# Editing a nanobody against a Bacillaceae group-specific protein

The surface this nanobody covers is a helix and its neighbouring loops on a group-specific protein from Bacillaceae. It mixes nonpolar side chains with histidines, glutamines and charged residues.

Target sequence: MRFYLASSFRNVEAVRMLATSLKKLGYTQTYDWTQHQRASEVHELKAIGELEKQAVERADLFILLLPAGKGSHVELGLALAHHKPILIYSPPGTVVDPSTFYYLNGVTHRESELNDLPTIIDEWVRST

Starting nanobody sequence: EVQLVESGGGLVQAGGSLRLSCVASGITLSNYVSAWYRQPPGNERDWVATIDDVLTAYADSVKGRFTVSRDNAKNTLYLQMNSLEPEDTATYYCWDLRYRIWGQGTLVTVSS

This is the structural model for those sequences.
């Protein structure tokens, strides 16, 4: 089962921790965007953007770790259009700035400590 | 020293094939993203293909004709180019995302 993790570059550590835990559970990450600093050159943005598009389209699961940025919300839109199972994660006590797109069918919300999230995801996958 | 060295370019007739290689030294390609770009004469450098351990992506102009691959044991990136067209004439560069480095390039000339 393949997964894509969307978030902001400010959440790199959380994304890496979750990715490592999911890989240990037997999941495959389609693309690890945390392997580089934020790209700014047009040629870099083109190559990364095209790979990210494929990574969302080929994923079985789309997971958005809040807080997130504009790129991850574009990716949420791709996942919605492709009818992917979507999980939105918030740390405890996070005030979510709502979007109507968070409440569409197929979108699941979870709030937990980060260390519990791999188990929560695994249970979510088994129930769907 | 961190280095990417392209090879395999040359002169080929339209409809022909070439295989480009990019050997990495001082860095490891596995677990990261590699890409091919090309610079046609008098033009900007254009993206051709990207590869990671799971996926590939291609420019629309090369889909179905070009195949990117990577041999992690040889630390080598490949570009198999089939059904070559004169518009494919360019200097081809490999690029590593982690270190943001380019090779020196290999020239491909496709004659009609």

Numbering runs sequentially along each chain, without an antibody scheme. At the start, the binder's framework residues Tyr37, Trp47 and Trp102 lie along the target helix between His43 and Glu50. Of the binder's three variable loops, CDR1 reaches target Gln35 and Leu51, CDR2 covers the area around target Thr30, Leu51 and Arg58, and CDR3 meets target His36, Glu44 and Ile48.

All structures and outcomes here are computed, and none is measured in an assay. Each candidate is compared with the baseline, meaning the best design so far.

## 1. Y32F

Is binding better after Y32F, or not? Not better: it is predicted to be about the same, and the starting design remains the baseline.

Binder Tyr32, in CDR1, rests against target Gln35. Phenylalanine drops the hydroxyl group but keeps the ring and the contact, which suggests that the hydroxyl adds little.

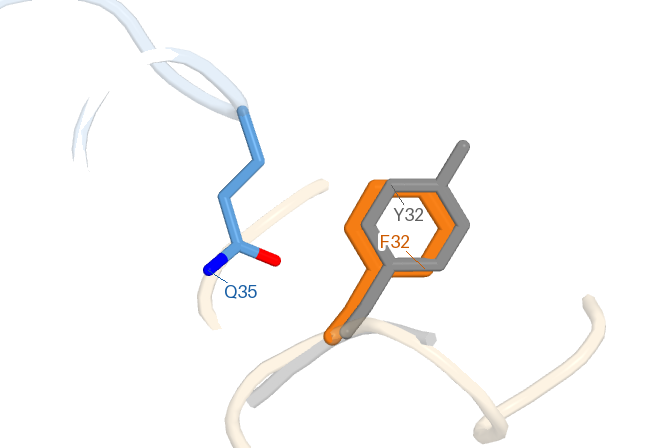
Y32F beside target Gln35, with the old side chain in gray, the new one in orange and the target in blue. Each close-up shows one of several predicted models, with close polar atoms joined by dashes; only those that persist from model to model count as bonds in the text.

## 2. Y32N and R98Y

Do Y32N and R98Y together disrupt the binder's association with the target? No, predicted association is essentially unaffected, and neither edit is kept.

The shorter Asn32 loses steady contact with target Gln35. In CDR3, where Arg98 has no regular partner, the new Tyr98 settles against that same glutamine. Binder Arg100 also stops packing against target Glu44. One ring may be standing in for another, but the pair cannot establish that.

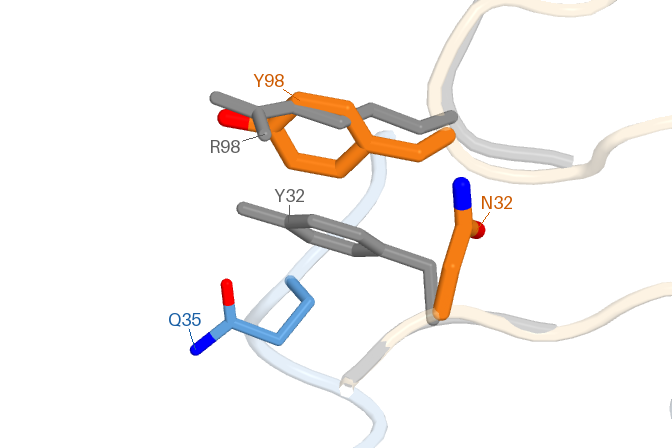
Y32N and R98Y with target Gln35.

## 3. L55F

Imagine a candidate that differs from the baseline only by L55F. How would its affinity compare? Predicted affinity is far lower, so leucine stays.

Binder Leu55, in CDR2, nestles among target Thr30, Gln54, Ala55 and Arg58. With phenylalanine, the binder cannot be placed reliably, so there are no new contacts to interpret. A plausible inference is that the rigid ring is too bulky for this spot.

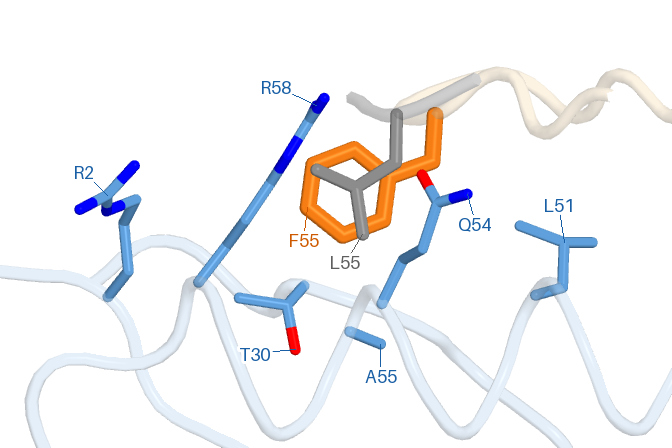
L55F with target Thr30, Leu51, Gln54, Ala55 and Arg58.

## 4. L97T

Is binding better after L97T, or not? It is predicted to be worse, and the edit is dropped.

Binder Leu97, in CDR3, lies against target His36 and Ile48. The smaller, more polar threonine only grazes His36 and loses Ile48. Contacts also lapse between binder Trp47 and target Lys46, and between binder Ala57 and target Leu51. Threonine probably offers too little nonpolar surface to cover this patch.

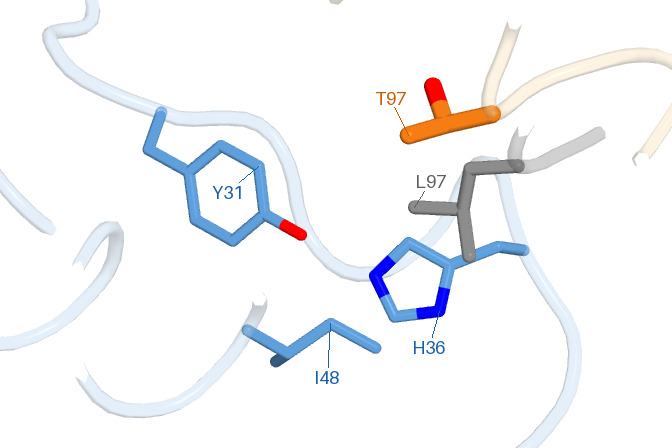
L97T with target Tyr31, His36 and Ile48.

## 5. V33M and L97Q

Do V33M and L97Q disrupt association with the target? Yes, modelled association is weaker, and both are discarded.

In the baseline, Val33 of CDR1 touches target Leu51, while binder Leu97 meets target His36 and Ile48. The edited complex has no dependable predicted arrangement. The longer methionine might crowd the interface, or glutamine's polar amide might suit Ile48 poorly, but the loss cannot be assigned to either edit.

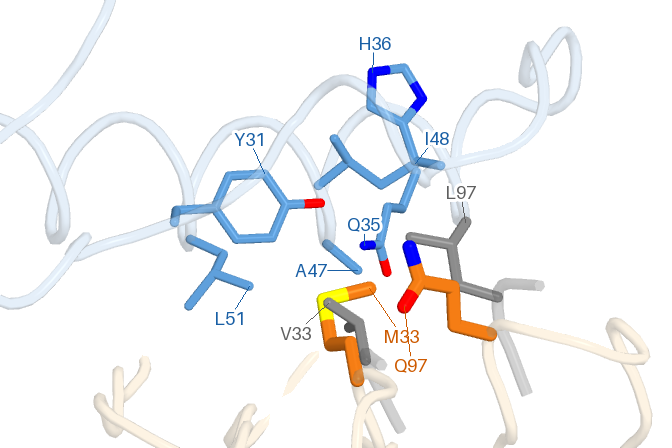
V33M and L97Q with target Tyr31, His36, Ile48 and Leu51.

## 6. Y32H

Suppose Y32H is the only difference from the baseline. How would affinity compare? It is expected to be roughly unchanged, so tyrosine stays.

Histidine's smaller, more polar ring gives up the contact that binder Tyr32 makes with target Gln35. Taken with the phenylalanine and asparagine candidates, this suggests that little depends on this side chain.

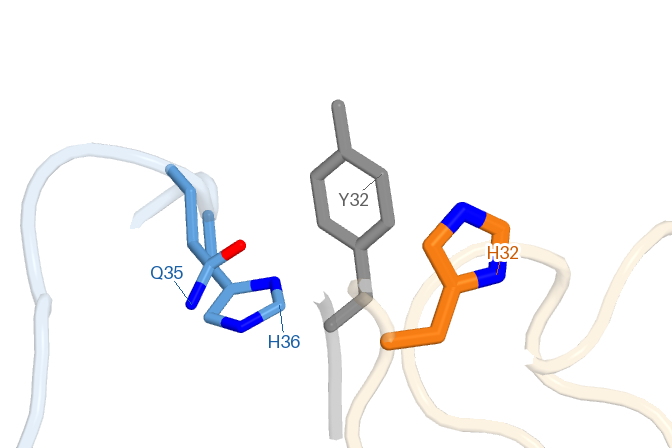
Y32H with target Gln35 and His36.

## 7. N31G

Is binding better after N31G, or not? The prediction is about level, and the baseline stands.

Binder Asn31, in CDR1, only brushes target Gln35, and glycine does likewise with no side chain at all. Elsewhere, binder Trp47 loses its contact with target Lys46. In this setting, the asparagine amide seems dispensable.

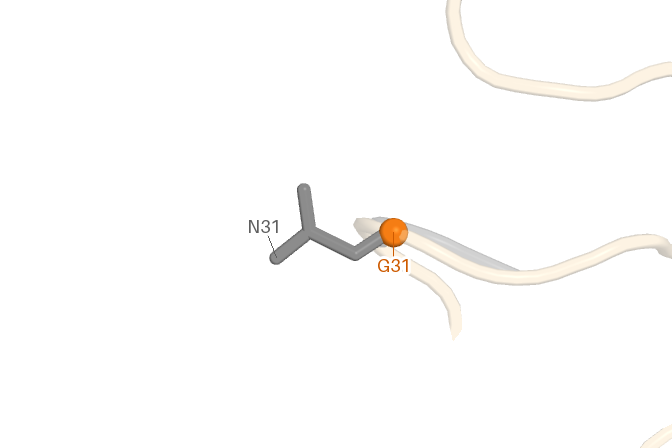
N31G, with no target residue near enough to be drawn.

## 8. T50Y

Does T50Y disrupt the binder's association with the target? Yes, association is predicted to suffer, and threonine is retained.

Binder Thr50, in CDR2, sits against target Leu51, which binder Val33, Asp52 and Ala57 also touch. With tyrosine, the binder's placement becomes uncertain. A large ring may not fit in such a busy area, though no reliable structure confirms this.

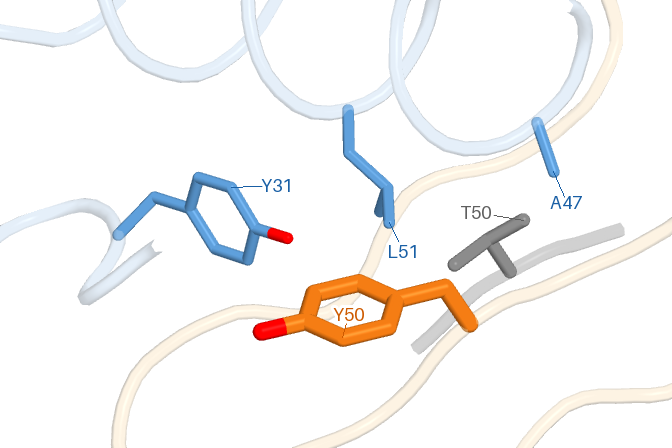
T50Y with target Tyr31, Ala47 and Leu51.

## 9. L97F and R98K

Imagine the baseline with both L97F and R98K. How would its affinity compare? Predicted affinity is higher, and this candidate becomes the baseline.

Binder Phe97 keeps leucine's contacts with target His36 and Ile48 and extends to Glu44 and Ala47 on the helix. Lys98 lightly touches target Gln35 and His36, where arginine has no lasting contact. Binder Arg100 stops packing against target Glu44 but keeps their salt bridge. Broader coverage by the ring is a likely explanation, although this candidate does not separate the two edits.

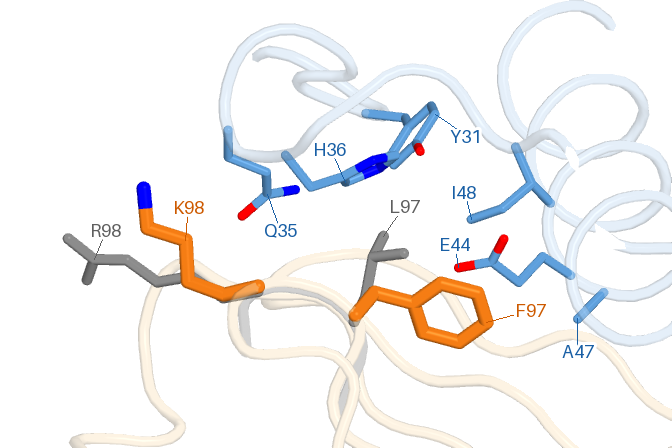
L97F and R98K with target Gln35, His36, Glu44, Ala47 and Ile48.

## 10. R100K

Is binding better after R100K, or not? Not better: computed binding is much the same, and arginine stays.

Binder Arg100, in CDR3, forms a salt bridge with target Glu44, and lysine preserves it. Both side chains are long and positively charged, so either appears able to partner the glutamate.

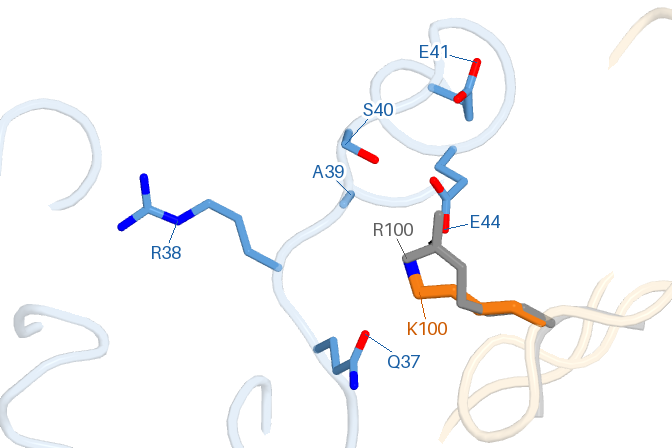
R100K with target residues Gln37 through Glu41, and Glu44.

## 11. N31G

Does N31G disrupt association when the baseline carries Phe97 and Lys98? No, it is predicted to promote association, and Gly31 joins the baseline.

Asparagine and glycine both just skim target Gln35, so the contacts do not explain the gain. Glycine allows more backbone conformations, which might help CDR1 settle alongside the edited CDR3, but that is conjecture. The same edit is neutral in candidate 7, so its effect appears to depend on the surrounding sequence.

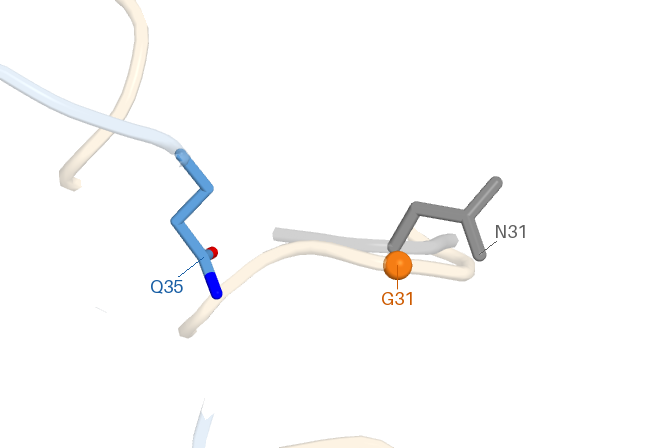
N31G with target Gln35.

## 12. K98T

Picture a candidate that differs from the baseline only by K98T. How would its affinity compare? Modelled affinity is comparable, and lysine remains.

Binder Lys98 makes glancing contact with target Gln35 and His36, whereas threonine forms a hydrogen bond to the backbone of Gln35. Such a bond may merely replace one with water, which could explain why it brings no clear benefit.

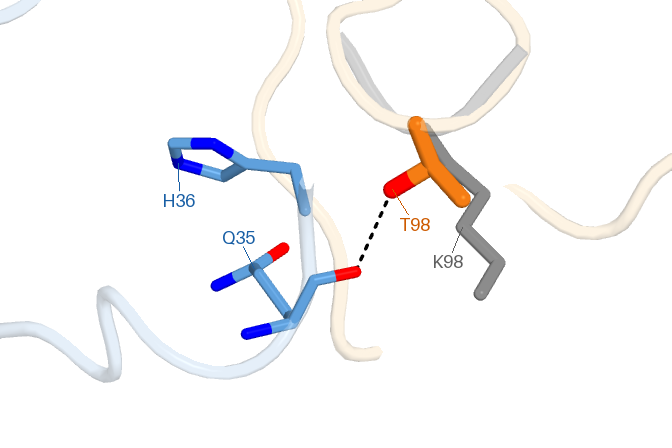
K98T with target Gln35 and His36.

## 13. F97V

Is binding better after F97V, or not? It is predicted to be far worse, so phenylalanine stays.

Binder Val97 still touches target His36 and Ile48 but lacks the ring's reach to Glu44 and Ala47. Elsewhere, binder Asp52 gains contact with target Leu51, and binder Val54 loses target Thr30. Since valine is also nonpolar, this single edit points to size and shape, and it supports Phe97 as the main contributor in candidate 9.

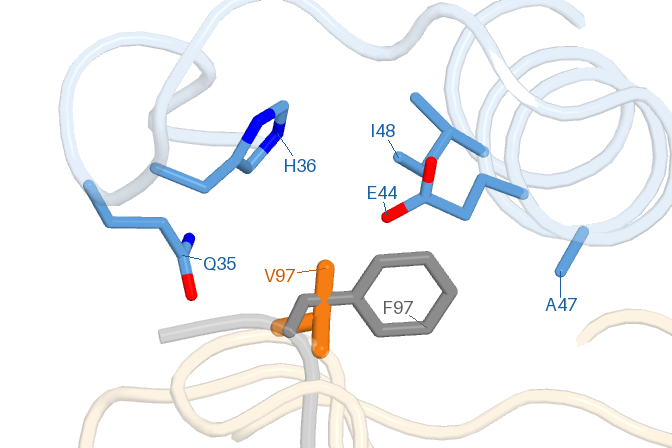
F97V with target His36, Glu44, Ala47 and Ile48.

## 14. L55V

Does L55V disrupt the binder's association with the target? No, computed association is stronger, and Val55 is carried forward.

In this baseline, binder Leu55 touches target Thr30, Leu51, Gln54, Ala55 and Arg58. Valine lets go of Thr30 and Gln54 and keeps the rest. Meanwhile, binder Asp52 comes against target Leu51, and binder Val54 reaches target Arg2 on a strand. The shorter side chain may let its CDR2 neighbours sit closer, a reading that also fits the large loss with phenylalanine.

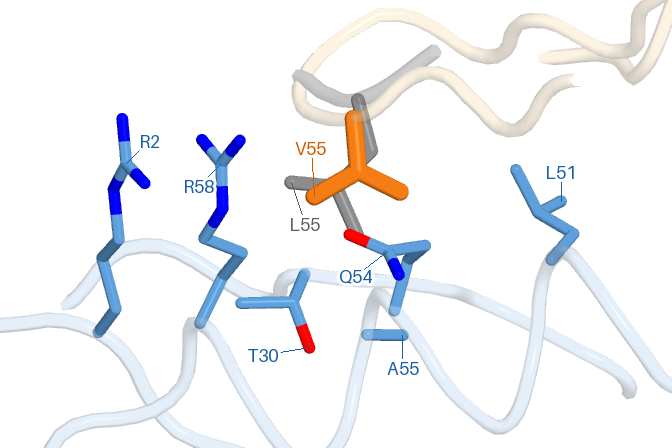
L55V with target Arg2, Thr30, Leu51, Gln54, Ala55 and Arg58.

## 15. L29I

Suppose the baseline changes only by L29I. How would its affinity compare? It is expected to be similar, and the edit is not kept.

Neither leucine nor isoleucine at this CDR1 position stays in touch with the target. The edit moves a branch point while preserving size and nonpolar character, which probably leaves the interface undisturbed.

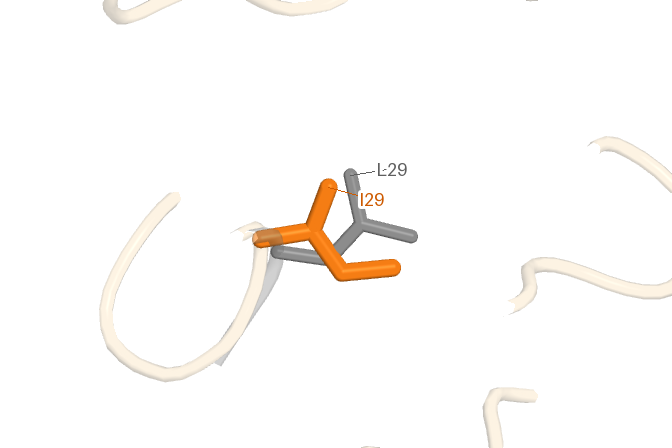
L29I, with no target residue close enough to be shown.

## 16. R100K

With Gly31 and Val55 in place, is binding better after R100K, or not? Predicted binding is about unchanged, and the baseline keeps arginine.

Binder Arg100 now forms salt bridges with target Glu41 and Glu44, while lysine pairs only with Glu44. The link to Glu41 therefore seems to add little.

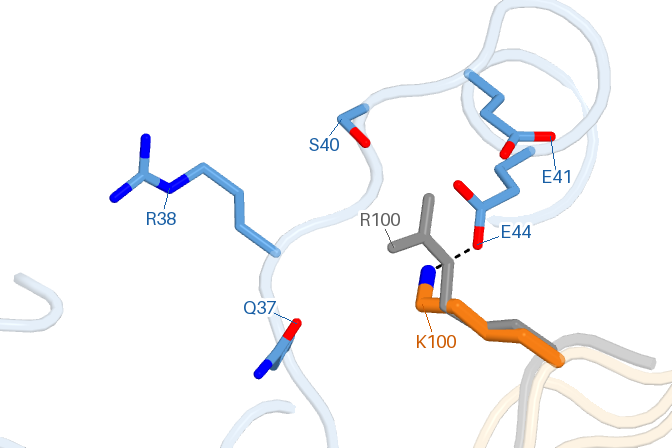
R100K with target Gln37, Arg38, Ser40, Glu41 and Glu44.

## 17. T28S

Does T28S disrupt association with the target? No, modelled association is essentially unaffected, and threonine stays.

Binder Thr28, in CDR1, has no persistent contact with the target, and neither does serine. Removing a methyl group here apparently changes little that the target encounters.

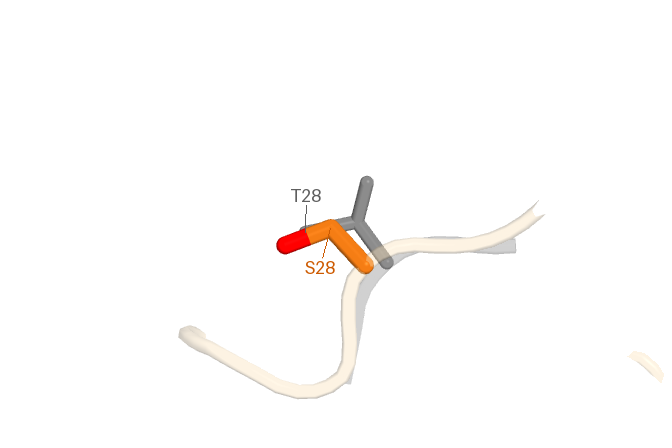
T28S, with no target residue near enough to appear.

## The resulting design

The best design overall is candidate 14, which carries N31G, L55V, L97F and R98K. It is predicted to bind far better than the starting nanobody, and its interface is modelled with confidence.

Final sequence: EVQLVESGGGLVQAGGSLRLSCVASGITLSGYVSAWYRQPPGNERDWVATIDDVVTAYADSVKGRFTVSRDNAKNTLYLQMNSLEPEDTATYYCWDFKYRIWGQGTLVTVSS

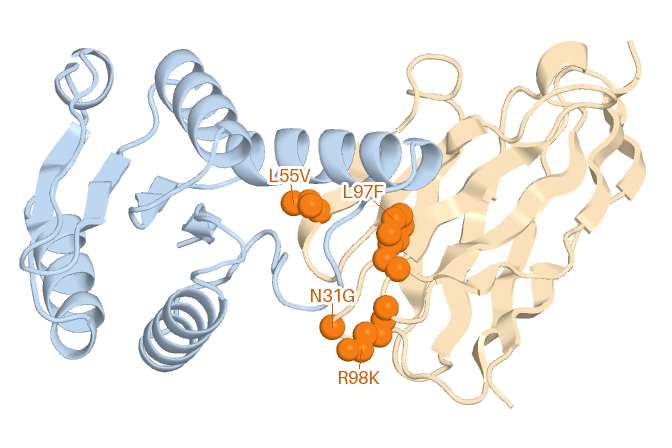
The whole final complex, with the target in pale blue, the binder in pale orange and the side chains that differ from the start as orange spheres.

## What this target wants from a binder

The predictions favor a large nonpolar ring at binder position 97, where phenylalanine spans target His36, Glu44, Ala47 and Ile48. At binder position 55 they favor a compact nonpolar side chain, with valine meeting target Leu51, Ala55 and Arg58. Glycine is preferred at binder position 31 once Phe97 and Lys98 are present. Arginine and lysine serve about equally at position 100, opposite target Glu44, though no uncharged residue is tested there.

Unedited residues carry the rest of the modelled interface. Binder Tyr37 and Trp102 meet target His43, binder Trp47 covers target Lys46, Ala47 and Glu50, and binder Trp95 lies against target Glu44. Binder Val33, Thr50 and Asp52 gather around target Leu51, while binder Tyr32 and Val33 form backbone hydrogen bonds with target Gln35.

The predictions argue against shrinking binder position 97 to valine or threonine, placing phenylalanine at 55 or tyrosine at 50, and combining Met33 with Gln97. They show little preference among the residues tried at binder positions 28, 29, 32 and 98. Overall, they favor matching side-chain size to each spot along the target helix: broad at binder position 97, and small at 50 and 55.